A nanobody against bacterial ribosome-binding factor A

The nanobody covers a patch of ribosome-binding factor A made of a largely polar helix face, the loop after it, and the neighbouring strands, beside which a phenylalanine and a leucine lie exposed. All structures and binding effects here come from computation rather than measurement.

Target sequence: MSRRTEQVAEAIKHETSLIIQRELKDPRLGFVTITRAEVSPDLRHSKVFFSVLGTEEEKKASLEVLKRASRFLRHELSRHLSLRYVPELHFEFDIAIEHGEKIQRLLHQLEEEAKLNPPQITESRTASRDDEAEAEKVEQEE

Starting nanobody: QVQLVETGGGLVQPGGSLRLSCTASGFDDYDFIMTWYRQAPGKQRELVAVINVFRGRTNYTDSVRGRFTISRDNTKNMVYLQMNSLKPEDTAVYYCNVLHSDSWGQGTQVTVSS

Predicted structure:
Amino acid sequence: MSRRTEQVAEAIKHETSLIIQRELKDPRLGFVTITRAEVSPDLRHSKVFFSVLGTEEEKKASLEVLKRASRFLRHELSRHLSLRYVPELHFEFDIAIEHGEKIQRLLHQLEEEAKLNPPQITESRTASRDDEAEAEKVEQEE
Amino acid sequence: QVQLVETGGGLVQPGGSLRLSCTASGFDDYDFIMTWYRQAPGKQRELVAVINVFRGRTNYTDSVRGRFTISRDNTKNMVYLQMNSLKPEDTAVYYCNVLHSDSWGQGTQVTVSS
């Protein structure tokens, strides 16, 4: 881990975000946000993490668009970065953000099911779902 | 840092219209996904509308589709939510934001009642 790789990763995040919105015209590209980037120590490879606001189909389509465009995006980055070698780009969903959204949907679904199926109102002093509280703590790192 | 001020709320009869405005400052050039959320008493904040300001693409939650329109005026750093055919179920505090931002304004109250 080095200050240089952090600086390069931040530059990749910033410039890739702008280039994607300015240059990619594929209508299947959803509401994409680049959330972070990592760069290998030798500066030859970069993971570019992203989120998509939308359905699972929109997420999958956006990933396909980004993968197909990775060589183009790398070329455009070379015009904005002062590097001898621009890293190859590998797009991945940001699992921490996707995991947080999934947990919130699950909690909402459990609340809705409880409203629909309460033959009795059972409040709790009984063993509650402590596991859900622990999972929410983990997701708050964003 | 993004700072957001929502205005334009008020009391309106069912079937009426309101236009909400959001004044943004501290907005970066790459903050291009703008949102409106709403929160009714006792409920979670829910996404209402989203716009990508570079592409002009919009989307809406199903309950407002066809009635609400999100837009932006880049020359004034303003985001709008035009709300038509308002229903009592639309009663809530409305908030605008940049996607994934933790900074929130005070919101603007919309009340739809006879």

Numbering runs sequentially along each chain, without an antibody scheme. Each design is compared with the baseline, meaning the best design so far, and every mutation is in the nanobody.

1. The first design puts tyrosine in place of Asn52, a CDR2 residue that hydrogen-bonds to target Gln21 and rests against Phe31. Predicted affinity falls sharply. No reliable binding position emerges, possibly because a ring is too bulky for the space the small amide occupies.

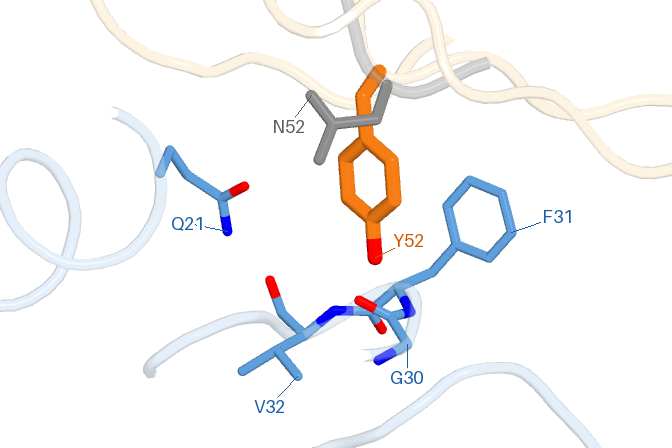
Tyrosine in place of Asn52, overlaid on the earlier pose near target Gln21 and Phe31, with the old side chain gray, the new one orange and target residues blue. These views use one predicted model apiece and draw its polar contacts as dashes; the description keeps to bonds found in a majority of the models.

2. Leucine goes in place of Phe32, which reaches from CDR1 to Ser17 and Gln21 on the target helix. Computed binding hardly changes, and the baseline stays. The nanobody shifts and leucine touches only Gln21, suggesting that the aromatic ring is dispensable.

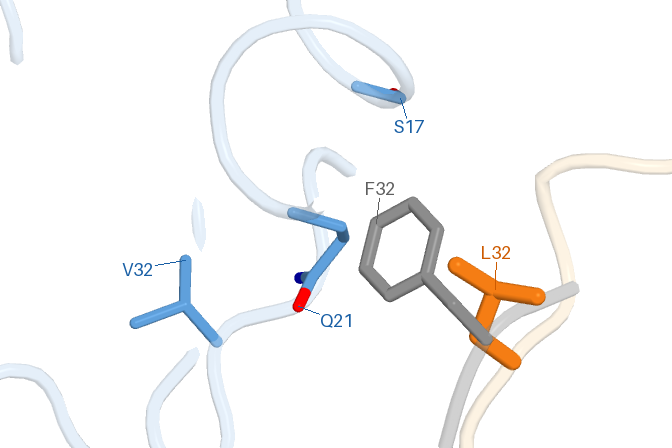
Leucine in place of Phe32, beside target Ser17, Gln21 and Val32.

3. This design has isoleucine in place of the helix-facing Phe32 and glycine in place of Leu99, a CDR3 residue lying against target Leu53. Computed binding goes down steeply. The complex cannot be modelled with confidence. Losing the hydrophobic side chain at 99 is a plausible cause, but the isoleucine may contribute.

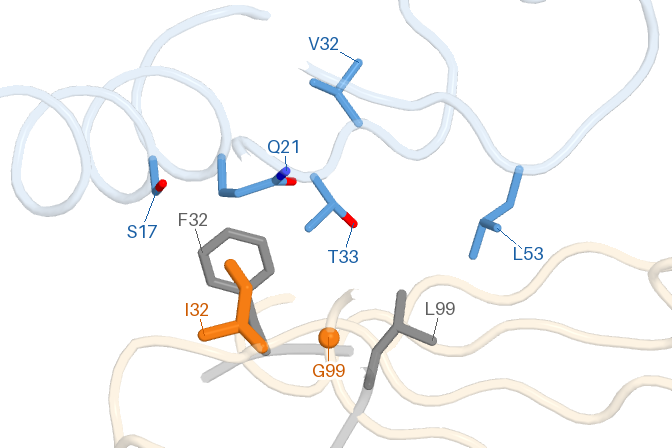
Isoleucine in place of Phe32 and glycine in place of Leu99, with target Ser17, Gln21 and Leu53.

4. Next come glycine in place of Phe54, tyrosine in place of Arg55 and glycine in place of Asp102. In CDR2, Phe54 covers target Gln21 and Arg22, while Arg55 hydrogen-bonds to Gln21 and the backbone of Ile20 and Leu24. Asp102, in CDR3, has no lasting contact. Together they are expected to hurt. In the shifted complex, Gly54 grazes Gln21, Tyr55 leans on target Lys25 without those hydrogen bonds, and nanobody Tyr30 loses target Leu18. Either CDR2 mutation could be responsible.

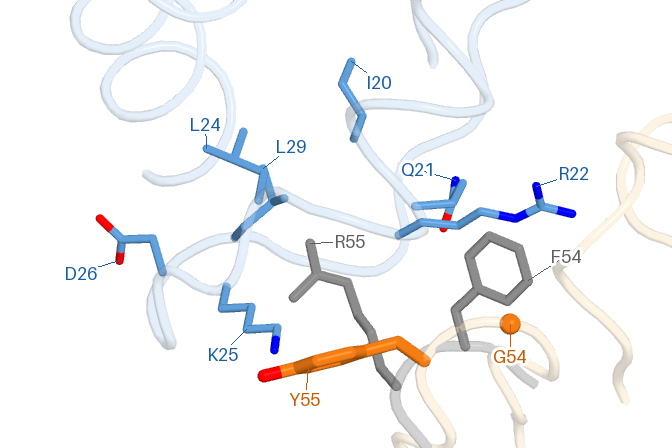
Tyrosine in place of Arg55 and glycine in place of Phe54, with target Gln21, Arg22, Leu24 and Lys25.

5. Serine goes in place of Arg57, a CDR2 residue that touches target Phe31 and hydrogen-bonds to the Leu29 backbone. Predicted affinity falls. Serine keeps the Phe31 contact but not the bond, and the nanobody moves, taking its Tyr30 off target Leu18. The cost may lie in that movement as much as in the missing bond.

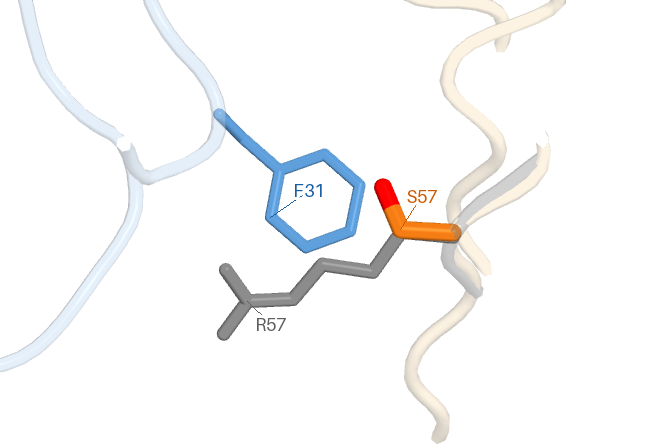
Serine in place of Arg57 beside target Phe31, with the old nanobody overlaid on the new pose.

6. Tyrosine in place of Arg55, which bonds to the end of the target helix, is now paired with glutamate in place of the non-contacting Asp102. The result is a large drop in computed binding. No dependable arrangement is found. Losing arginine's hydrogen-bond donors seems the likelier cause, though the pair doesn't prove it.

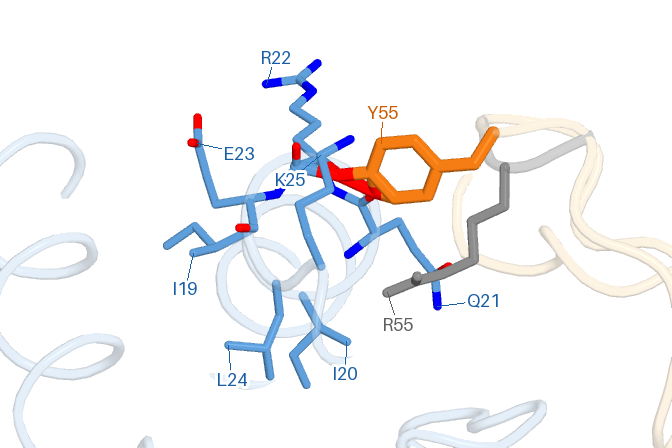
Tyrosine in place of Arg55, near target Ile20, Gln21 and Leu24.

7. This design combines tyrosine in place of Phe32, leucine in place of Phe54 and glutamate in place of Leu99. Both phenylalanines touch the target helix, and Leu99 touches target Leu53. Computed binding goes down. The pose shifts, with Tyr32 hydrogen-bonding to target Gln21 and the Val32 backbone, Leu54 keeping only Gln21, and Glu99 just brushing Thr33 and Leu53. A charge beside hydrophobic Leu53 may outweigh the new bonds.

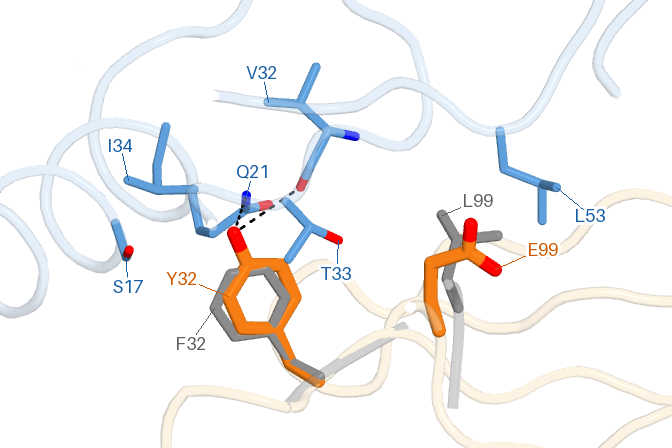
Tyrosine in place of Phe32 and glutamate in place of Leu99, overlaid in the new pose with target Gln21, Val32, Thr33 and Leu53.

8. Isoleucine goes in place of Val53, a CDR2 residue without a stable contact, and tryptophan in place of Leu99, the neighbour of target Leu53. Predicted affinity rises, and this becomes the baseline. Trp99 spans target Thr33 and Leu53, although a shift takes nanobody Phe32 off Ser17. Since Ile53 still makes no lasting contact, the broad indole ring is the more likely contributor, but it isn't tested alone.

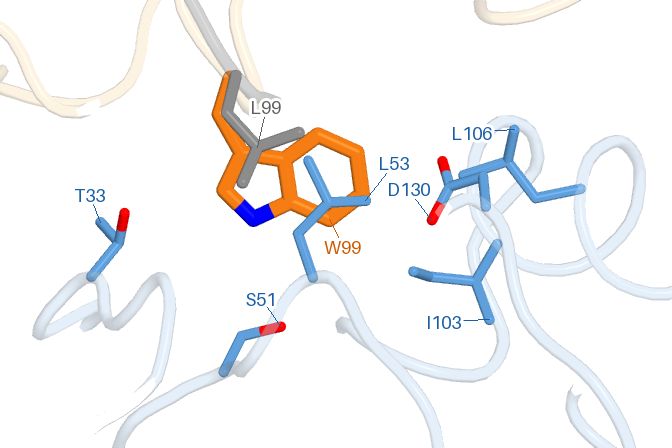
Tryptophan in place of Leu99, overlaid in the new pose with target Thr33, Ser51 and Leu53.

9. Here the mutations are glycine in place of Arg57 and serine in place of the non-contacting Asp102. In this baseline, Arg57 forms a salt bridge with target Glu58 besides meeting Leu29 and Phe31. Computed binding holds level, so neither is kept. Gly57 only skims Phe31, and as the pose shifts, nanobody Arg55 trades its Ile20 backbone bond for packing against Gln21. The contacts don't explain why losing so much costs so little.

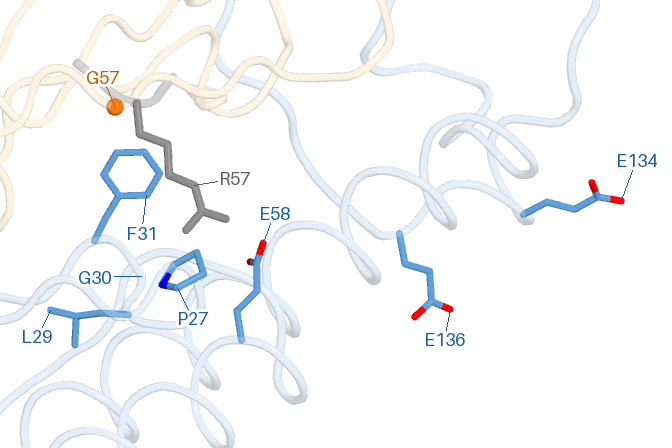
Glycine in place of Arg57, with target Leu29, Phe31 and Glu58.

10. This design has proline in place of Asp28, valine in place of Phe54 and serine in place of Arg57. Asp28, in CDR1, has no regular partner, Phe54 lies on target Gln21 and Arg22, and Arg57 meets Leu29, Phe31 and Glu58. Computed binding goes up, and all three carry forward. Pro28 stays off the target, Val54 touches Gln21 and Ser57 touches Phe31. Nanobody Arg55 gains Gln21 packing and a bond to the target's Asp26 backbone, which may explain the gain. Serine alone lowers predicted affinity in design 5, so its context apparently matters.

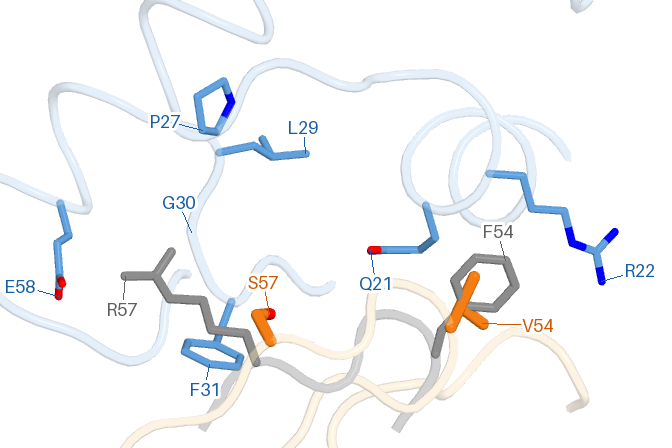
Serine in place of Arg57 and valine in place of Phe54, with target Gln21, Arg22, Phe31 and Glu58.

11. Leucine goes in place of Asn59, another CDR2 residue against target Phe31. Predicted affinity is about the same, and asparagine stays. Leucine keeps that contact while the nanobody shifts, its framework Tyr37 reaching target Leu106 and its Leu47 leaving Leu53 for Gln109 and Leu110. These gains and losses may cancel.

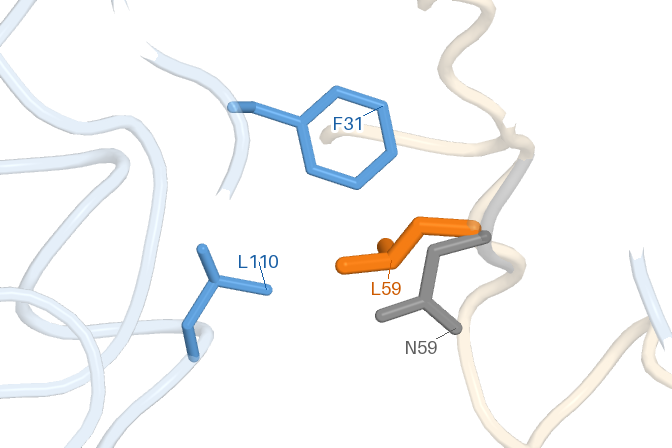
Leucine in place of Asn59, overlaid in the new pose with target Phe31 and Leu110.

12. Tyrosine in place of Arg55 comes with asparagine in place of Ser57 and leucine in place of Asn59. Arg55 now touches target Gln21 and Leu29 and bonds to the Leu24 and Asp26 backbone, while the other two border Phe31. The combination is expected to hurt badly. Yet in the shifted complex Tyr55 bonds to the backbone of Ile20, Lys25 and Asp26, and the other two keep Phe31. Nanobody Leu47 loses Leu53 and Asn52 loses Phe31, but the contacts give no clear account of so large a fall.

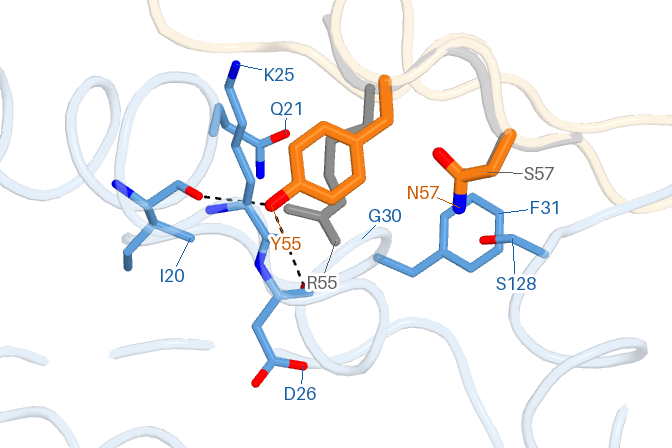
Tyrosine in place of Arg55 and asparagine in place of Ser57, overlaid in the new pose with target Ile20, Lys25, Asp26 and Phe31.

13. Phenylalanine goes in place of Asn52, which still links target Gln21 and Phe31. Predicted affinity falls a long way. The nanobody binds differently in the model, with the ring against target Phe31, Leu107 and Leu110 and no bond from this position to Gln21. As with tyrosine, an aromatic ring seems unable to stand in for the compact amide.

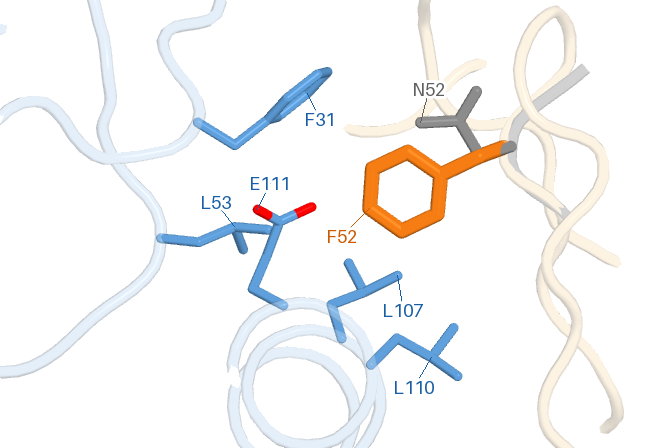
Phenylalanine in place of Asn52, overlaid in the new pose with target Phe31, Leu107 and Leu110.

14. This design carries glutamine in place of Tyr30, phenylalanine in place of Val50 and isoleucine in place of Thr58. Tyr30, in CDR1, hydrogen-bonds to target Glu10 and lies along Lys13, His14, Ser17 and Leu18. In CDR2, Val50 touches target Phe31 and Leu53, and Thr58 grazes Phe31. Computed binding is essentially unchanged, and the baseline stands. Gln30 keeps only His14, while the other two keep their partners. Either the tyrosine's contacts matter little or the other mutations compensate.

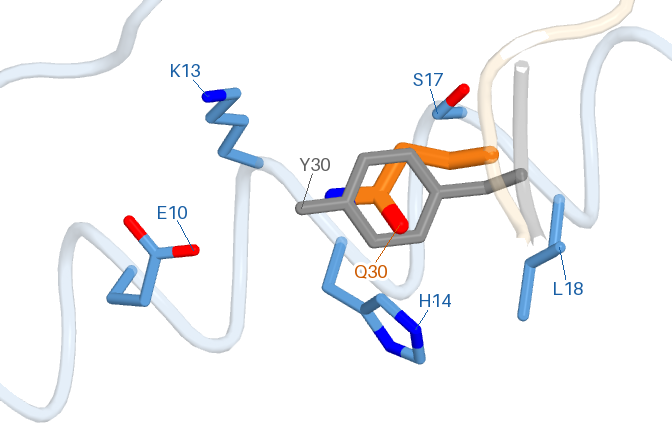
Glutamine in place of Tyr30, overlaid in the new pose with target Glu10, His14 and Leu18.

15. Leucine goes in place of His100, a CDR3 residue that sits against target Thr33 and Ile97 and hydrogen-bonds to Ser51. Predicted affinity rises, making this the baseline. Leucine keeps both packing partners and gives up the bond. The spot probably suits a nonpolar side chain, which is cheaper to take out of water than histidine.

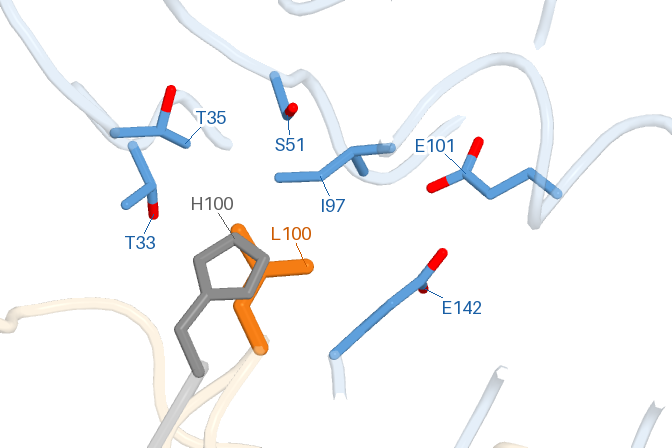
Leucine in place of His100, with target Thr33, Ser51 and Ile97.

16. Methionine goes in place of Ile33, tryptophan in place of Val54 and valine in place of Leu100. Ile33, in CDR1, touches target Phe31, Val54 meets Gln21 and Arg22, and Leu100 meets Thr33 and Ile97. Computed binding goes down heavily. There is no trustworthy pose to inspect, so crowding at 33 or 54 and shorter reach at 100 all remain possible causes.

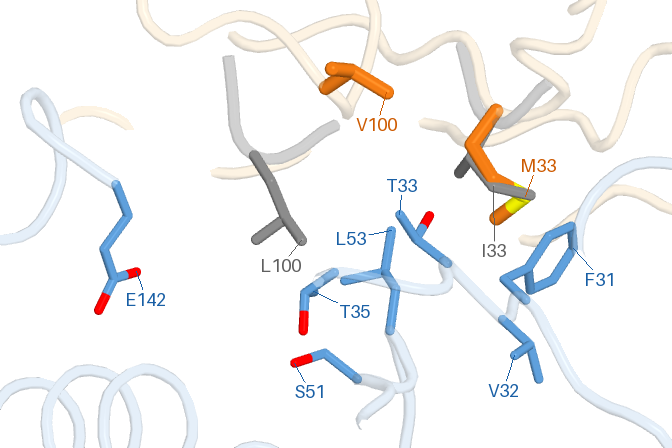
Valine in place of Leu100 and methionine in place of Ile33, overlaid on the earlier pose with target Phe31, Thr33 and Ser51.

The best overall is design 15, with a confidently modelled interface and predicted affinity far above the start. Its new residues are Pro28, Ile53, Val54, Ser57, Trp99 and Leu100.

Final nanobody: QVQLVETGGGLVQPGGSLRLSCTASGFPDYDFIMTWYRQAPGKQRELVAVINIVRGSTNYTDSVRGRFTISRDNTKNMVYLQMNSLKPEDTAVYYCNVWLSDSWGQGTQVTVSS

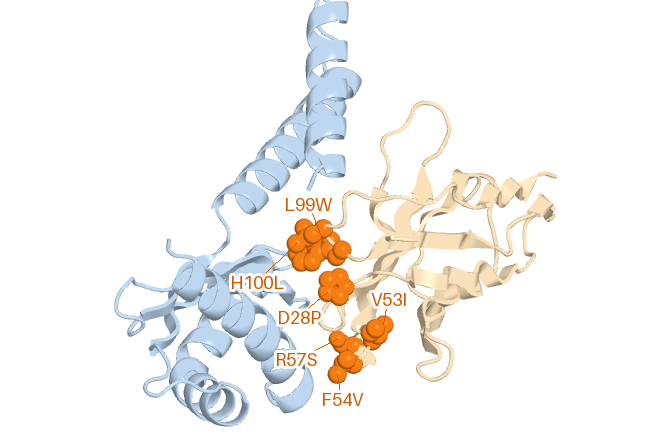
The final complex, with the target pale blue, the nanobody pale orange and side chains that differ from the start as orange spheres.

For this target, the predictions favor hydrophobic CDR3 side chains over the strands: a broad ring at nanobody position 99 against target Thr33, Ser51, Val52 and Leu53, and leucine at 100 against Thr33 and Ile97. Nanobody Ile33, Leu47 and Val50 add nonpolar cover for the target's Phe31 and Leu53 patch. In CDR2 they favor particular hydrogen-bonding groups, namely a compact asparagine at 52 for target Gln21 and a long arginine at 55 for the loop backbone at Leu24 and Asp26.

Nanobody positions 30 and 32, facing the helix, and 59, beside Phe31, look more tolerant, while small residues at 54 and 57 work in some combinations. The predictions argue against aromatics at 52. They also disfavor tyrosine at 55 and glycine or glutamate at 99, though those appear only alongside other mutations.